User: The target is a DUF5666 domain-containing protein from Chromatiaceae.

Target sequence: MHAKPFLVLLLGLMPALAWGAPDLVLELDQTQRLIPSNVRYERLGNSVLISGKMVKPVEGRGRILGHAHVQVLTIDGQILAAIEVPLTNFQPSAKSPQRADFATRIDPLPVGARVIRVRYDASGRTGDAGDPP

Starting nanobody, numbered sequentially: QVQLQESGGGLVQAGGSLRLSCAASGSNVSSYTMGWYRQAPGKEREFVAGIISDGSTSYADSVKGRFTISRDNDTVYLQMNSLKPEDTAVYYCAAARQMIFFRLPRGAYWGQGTQVTVSS

Predicted complex (target, then binder):
Amino acid sequence: MHAKPFLVLLLGLMPALAWGAPDLVLELDQTQRLIPSNVRYERLGNSVLISGKMVKPVEGRGRILGHAHVQVLTIDGQILAAIEVPLTNFQPSAKSPQRADFATRIDPLPVGARVIRVRYDASGRTGDAGDPP
Amino acid sequence: QVQLQESGGGLVQAGGSLRLSCAASGSNVSSYTMGWYRQAPGKEREFVAGIISDGSTSYADSVKGRFTISRDNDTVYLQMNSLKPEDTAVYYCAAARQMIFFRLPRGAYWGQGTQVTVSS
Repeated sequence: MHAKPFLVLLLGLMPALAWGAPDLVLELDQTQRLIPSNVRYERLGNSVLISGKMVKPVEGRGRILGHAHVQVLTIDGQILAAIEVPLTNFQPSAKSPQRADFATRIDPLPVGARVIRVRYDASGRTGDAGDPP
Repeated sequence: QVQLQESGGGLVQAGGSLRLSCAASGSNVSSYTMGWYRQAPGKEREFVAGIISDGSTSYADSVKGRFTISRDNDTVYLQMNSLKPEDTAVYYCAAARQMIFFRLPRGAYWGQGTQVTVSS
């Protein structure tokens, strides 16, 4: 049995300098009535898709309508973008935690973006009780 | 529908101060992100300052330390101190649910603009 001739070789092409885009840091604000959960992002060319859920951590009866608030920041905390994202696919049930979905596309992702901050925002059109359907 | 009305522009000497106001009316205006943009003759409209619904702010590098954006319910203010001739422009108020501050926002409501002229 012979070893394969190996060398394929060769072409001694030196690796080019490569810069990867830096990963974005997700900051999830857990101080509001709904808690961001399963938040993720996916880069698509020069844009980013952000998706996740808003989950009520304590069972309750009041309807809580509102928005996901998505911010894009530099590492130094400068806000580059702000987006109010509607909540969808509400699961109102007396026997399970309420939750809703959100998704948005930031197009383009601003230069210098390093942080995506996500929070529930109840300050929508109808005030403290949330938006009516 | 959101309607925006700027006021407070005018002629001022270099080193002086001016305060712009943007009165916003319409449904749910308090949930909008608000910003000031400016356009000098022959130039593209550019971001100046922005304020989001939670009171957080952002500024263009050219105005940091001299300009202050603030908000009182449906009115947004721009305090402009240490004005320079380079600050001469028409200043526009904008409101949107989505704002990428260092670019012109898509789907924004715009005011008519107020002229600021800084003489040397």

Model: All structures and effects discussed here come from prediction, so real binding may differ.

User: What does S58N/F101A do to the nanobody?

Model: It ranks lower. Originally, Ser58 in CDR2 hydrogen-bonds to the backbone of target Ile79, and Phe101 in CDR3 rests against target Ile79 and Leu80. The candidate has no reliable docking position, so its contacts are unknown, though losing a large hydrophobic ring is a plausible cost.

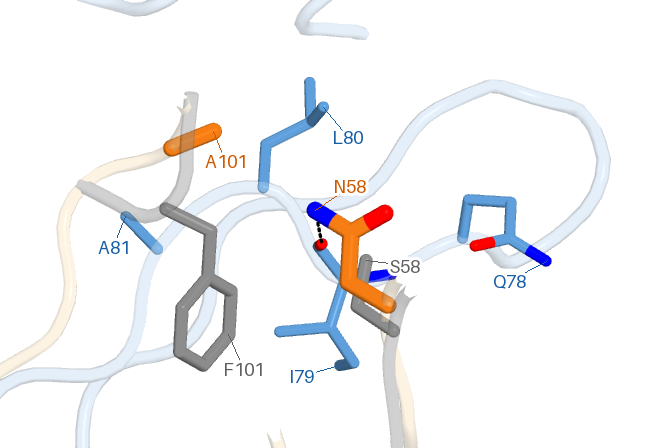
S58N/F101A near target Ile79 and Leu80, with old side chains gray, new ones orange and target residues blue. Dashes in these pictures mark polar contacts in a single prediction; a bond that most other predictions lack is treated as absent in the text.

User: How about R97E/M99F/F102W, all in CDR3?

Model: The predicted effect is strongly negative. In the start, binder Arg97 and Met99 pair backbones with target Glu84 and Ala82, and Phe102 lies on target Leu80. The new complex is too uncertain to interpret, although a glutamate near target Glu84 could be repelled.

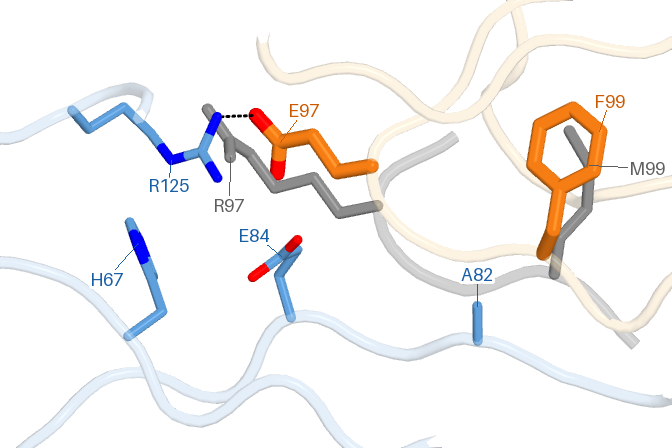
R97E/M99F with target His67, Ala82, Glu84 and Arg125.

User: And N28E/R97K/Q98W?

Model: This ranks far lower. Asn28 in CDR1 originally grazes target Gly124 and Arg125, while Gln98 in CDR3 leans on target Ile83. Lysine preserves Arg97's charge, but without a dependable pose the cause stays open.

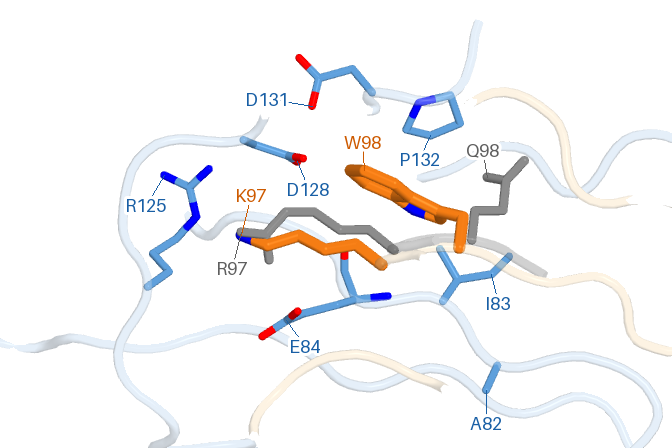
R97K/Q98W with target Ile83, Glu84 and Arg125.

User: What about N28G/S31T in CDR1?

Model: The ranking is essentially unchanged, so the start remains the current lead. Gly28 loses asparagine's faint contacts, and Thr31 only brushes target Ser123 and Gly124, as serine does, plus Glu84. Little seems to be gained or lost.

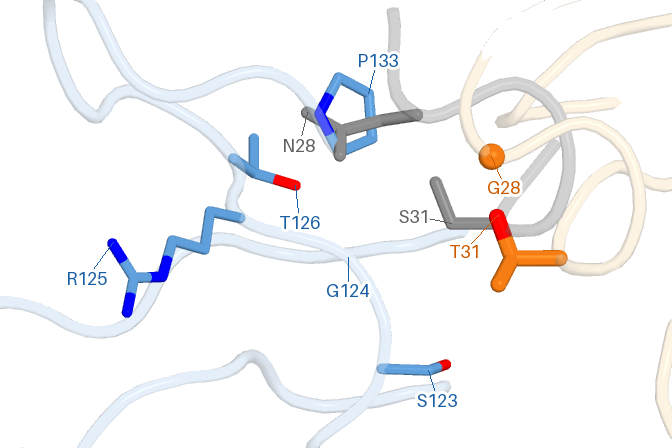
N28G/S31T with target Ser123, Gly124 and Arg125.

User: How does T33I/I52T fare?

Model: It is a far better predicted binder and becomes the current lead. In CDR1, Thr33 hardly reaches target Ala82, whereas Ile33 packs against Ala82 and Ile83, a hydrophobic patch that suits it. In CDR2, the smaller Thr52 trades target Gln71 and Ile79 for His69. Binder Ser53 gains hydrogen bonds to target Glu84 and Asp121, while binder Ser58 and Tyr59 lose contacts. CDR2 apparently resettles, and either substitution could drive the gain.

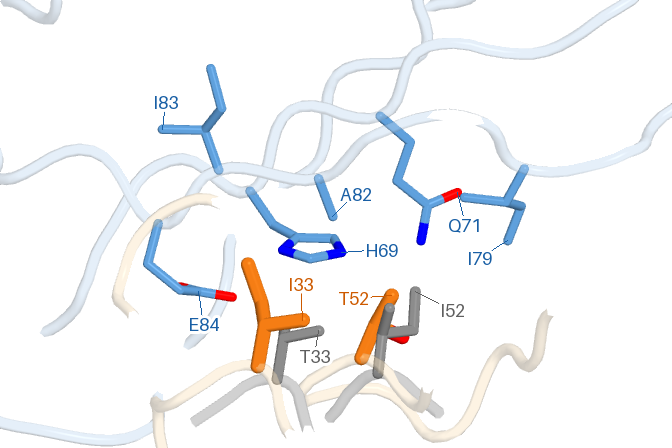
T33I/I52T with target His69, Gln71, Ile79, Ala82 and Ile83.

User: What happens with S56A/M99I/F102W?

Model: It is predicted to impair binding severely. Ala56 in CDR2 packs on target Ile79, which serine only skims. Ile99 keeps the backbone bond to target Ala82, and Trp102 still meets Leu80. Binder Ser31 leaves target Ser123, but these contacts hardly explain the drop.

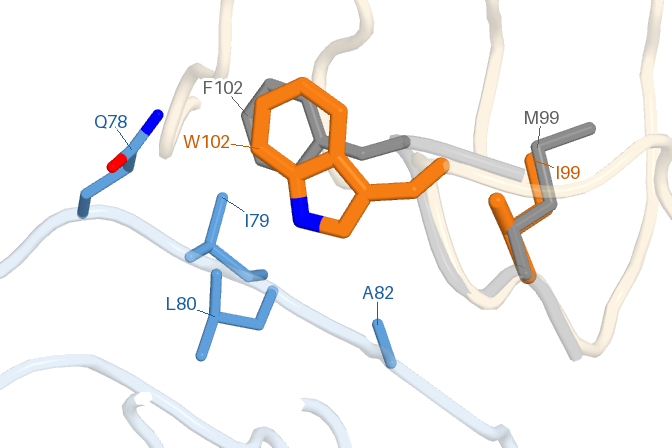
M99I/F102W with target Ile79, Leu80 and Ala82.

User: And S53T/F102M/R103P?

Model: The predicted effect is neutral, and the current lead stays. Thr53 keeps serine's hydrogen bonds to target Glu84 and Asp121, as its hydroxyl allows, and adds packing on Glu84. Met102 and Pro103 give up target Leu80 and Pro108, respectively. Those contacts may be dispensable, or offset by new ones from CDR2.

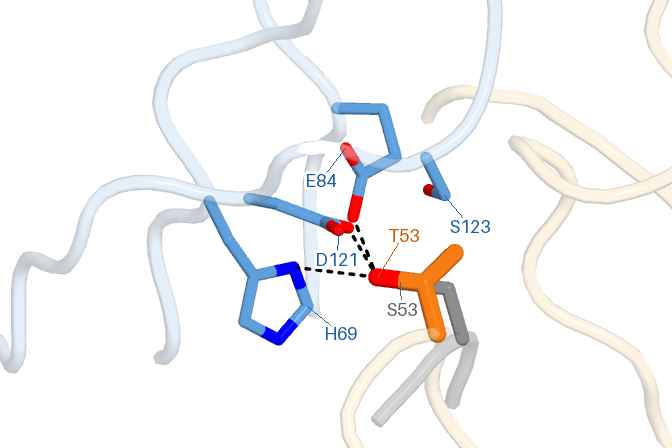
S53T with target His69, Glu84 and Asp121.

User: What does Y32I/S53W/Q98L do?

Model: It ranks much lower. Ile32 in CDR1 loses tyrosine's hydrogen bond to target Asp131. Trp53 lies against target His69 instead of bonding to Glu84 and Asp121. Leu98 retains target Ile83 but drops glutamine's bond to the Arg105 backbone. Removing polar partners from this acidic surface probably hurts.

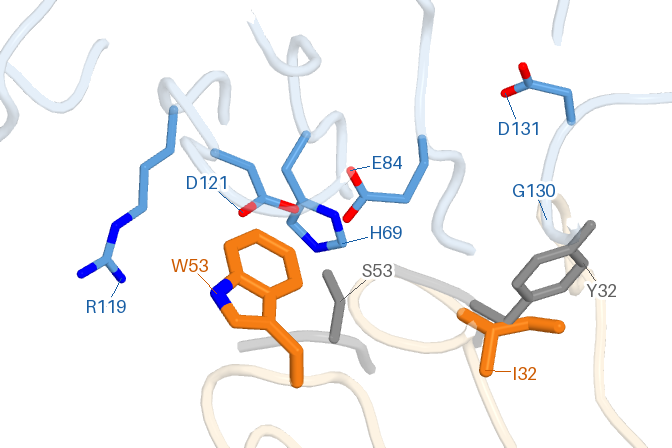
Y32I/S53W with target His69, Glu84, Asp121 and Asp131.

User: How about D54E/I100V/R103W?

Model: This is a much poorer predicted binder. In the current lead, Asp54 in CDR2 hydrogen-bonds to target Gln71 and forms a salt bridge with Arg119. Binder Ile100 touches target Ala81 and Pro108, and binder Arg103 also meets Pro108. The candidate cannot be placed reliably, leaving the cause unresolved.

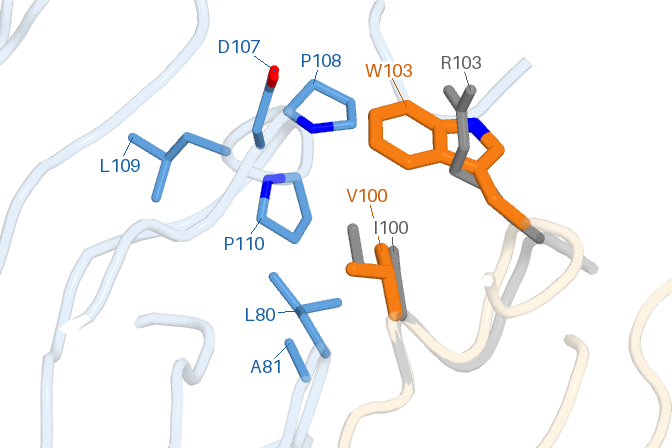
I100V/R103W with target Ala81 and Pro108.

User: And S31H/Y59Q/Q98M?

Model: The predicted effect is positive, making this the current lead. Where Ser31 packs only on target Ser123, the larger, polar His31 also reaches His67, Glu84, Gly124 and Asp128. Gln59 loses a marginal contact with target Gln78, and Met98 keeps Ile83 without the bond to Arg105. Binder Ser27, Tyr32 and Tyr109 gain contacts with target Ala129 or Gly130. Histidine's reach is a likely contributor, though it is not isolated.

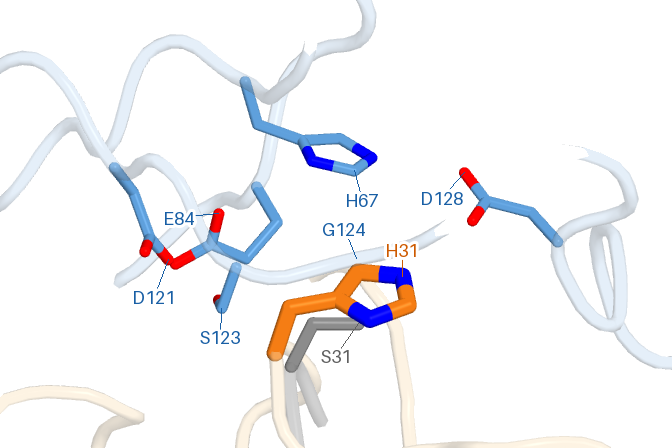
S31H with target His67, Glu84, Ser123, Gly124 and Asp128.

User: What about S56R/F102G?

Model: It ranks higher and takes over as the current lead. Arg56 keeps serine's hydrogen bond to target Gln71 and packing on Ile79, and its long side chain adds Leu73, perhaps outweighing repulsion from target Arg117. Gly102 sheds contacts that are already faint. Binder Ser53 switches its hydrogen bonding to target His69, and binder Arg97 gains a salt bridge with target Glu84.

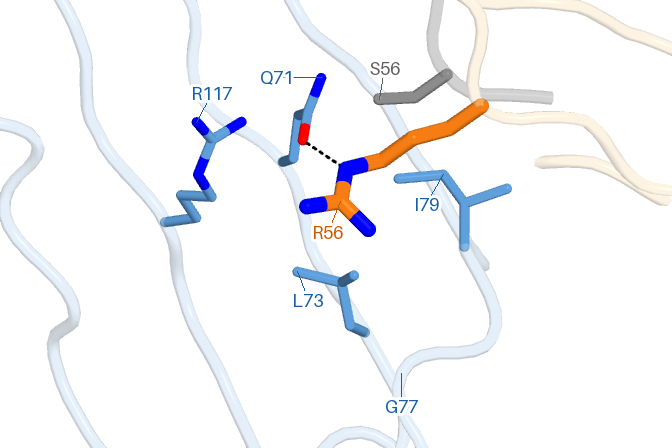
S56R with target Gln71, Leu73, Ile79 and Arg117.

User: How does A96L/F101I compare?

Model: It ranks far lower. Leu96 in CDR3 loses alanine's slight touch on target Pro132. Ile101 keeps the backbone bond and packing with target Leu80 but misses Ile79, and binder Ile33 loses target Ile83. Phenylalanine's ring may span this patch better than a branched chain.

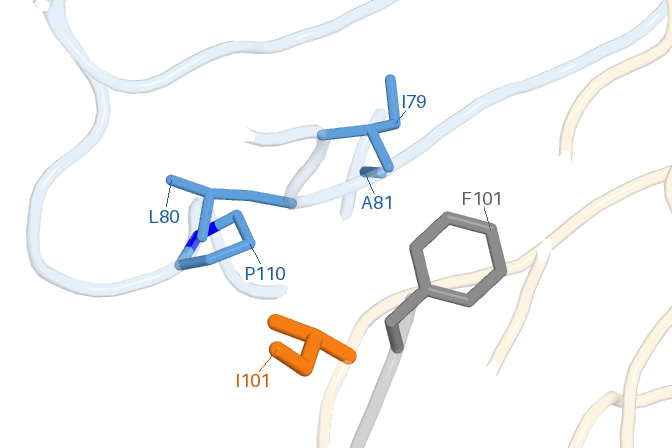
F101I with target Ile79, Leu80 and Ala81.

User: And N28I/S53R/F101S?

Model: The predicted effect is strongly negative, with no trustworthy pose. In the current lead, binder Asn28 grazes target Ala129, Ser53 bonds to target His69, and Phe101 covers target Ile79 and Leu80. Arginine may crowd its site, and serine offers little hydrophobic surface.

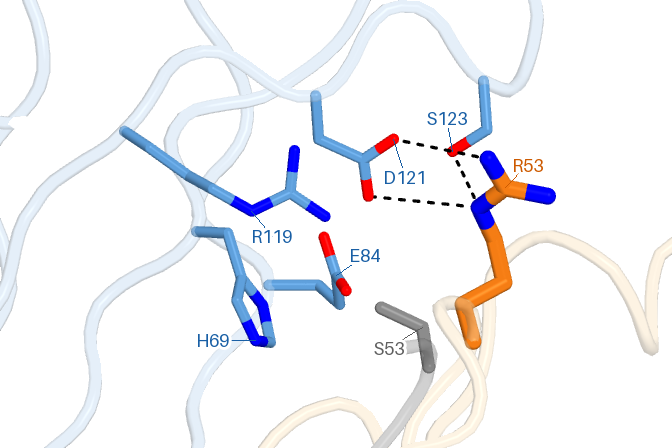
S53R with target His69, Glu84, Arg119 and Asp121.

User: What does M98L/R103E do?

Model: It ranks about level, and the current lead is kept. Leu98 packs on target Ile83 as methionine does, while Glu103 lets go of Pro108. Leucine thus seems tolerable here, suggesting that the earlier Y32I/S53W/Q98L drop owes more to its other substitutions.

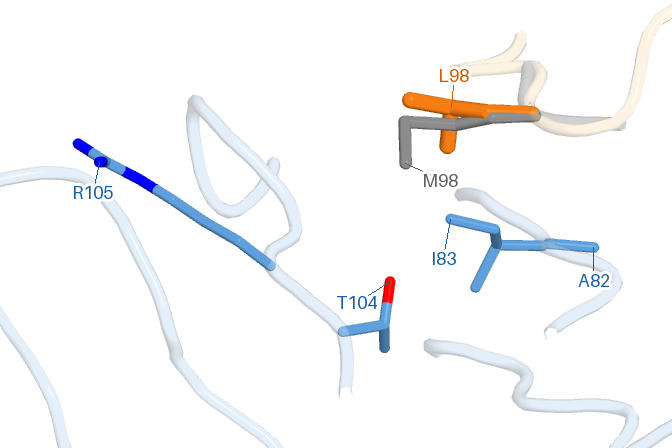
M98L with target Ala82, Ile83 and Arg105.

User: How about D54E/F101L?

Model: It is predicted to impair binding greatly. Binder Asp54 now bridges target Arg117 and Arg119. The longer Glu54 keeps target Gln71 and Arg119 and adds His69, but loses Arg117. Leu101, like isoleucine, holds target Leu80 but not Ile79, and binder Ile33 again leaves target Ile83. Either substitution could be responsible.

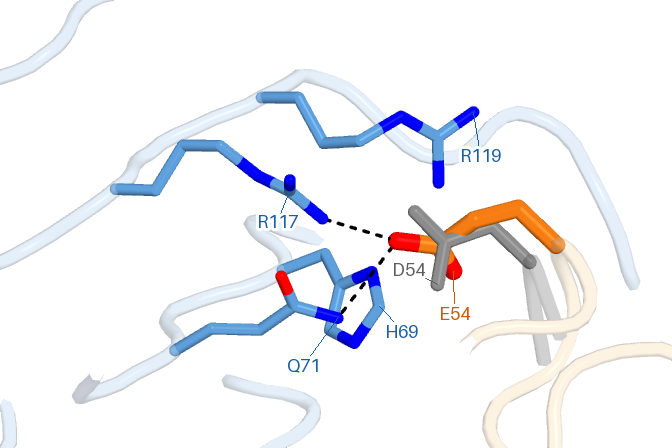
D54E with target His69, Gln71, Arg117 and Arg119.

User: And H31S/M98N?

Model: This is a far poorer predicted binder. Ser31 only brushes target Ser123, forfeiting histidine's packing on His67 and hydrogen bonds to Glu84 and Asp128. Asn98 still touches target Ile83 and adds a bond to the Glu84 backbone, but binder Ser27, Tyr32 and Ile33 lose contacts. This fits an anchoring role for His31, although asparagine may contribute to the drop.

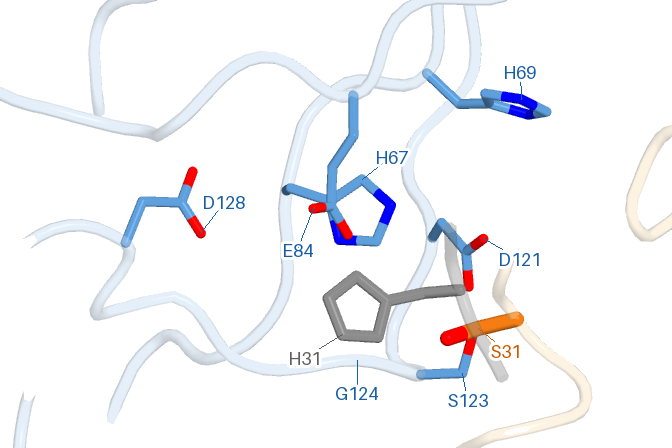
H31S with target His67, Glu84, Ser123 and Asp128.

User: Which design is best overall?

Model: The one combining T33I/I52T, S31H/Y59Q/Q98M and S56R/F102G. It ranks far higher than the start, with a confidently predicted interface.

Its sequence is: QVQLQESGGGLVQAGGSLRLSCAASGSNVSHYIMGWYRQAPGKEREFVAGITSDGRTSQADSVKGRFTISRDNDTVYLQMNSLKPEDTAVYYCAAARMMIFGRLPRGAYWGQGTQVTVSS

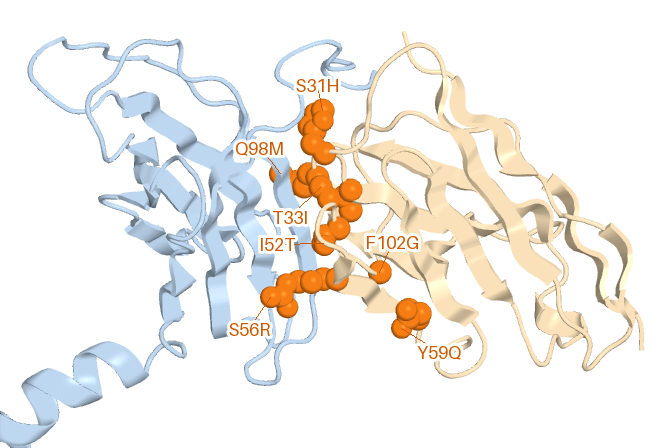
The final complex, with the target pale blue, the binder pale orange and side chains that differ from the start as orange spheres.

User: What does this target want from a binder?

Model: The predictions favor a CDR3 that pairs its backbone with target Leu80, Ala82 and Glu84. Hydrophobic side chains cover that strand: binder Phe101 on target Ile79 and Leu80, Ile100 on Ala81, and Ile33 and Met98 (or leucine) on Ile83.

Around this core, they favor binder His31 and Arg97 facing target Glu84 and Asp128, and binder Tyr32 and Tyr109 against the target's C-terminal loop. In CDR2, they favor threonine at 52, a small hydroxyl side chain at 53, aspartate at 54 facing target Arg117 and Arg119, and arginine at 56 reaching target Leu73. Binder positions 102 and 103 seem more forgiving.

The predictions argue against replacing binder Phe101 or Arg97, lengthening Asp54, putting bulk at 53 or using tryptophan at 102. Each of these comes with other substitutions, so their individual costs remain inferences.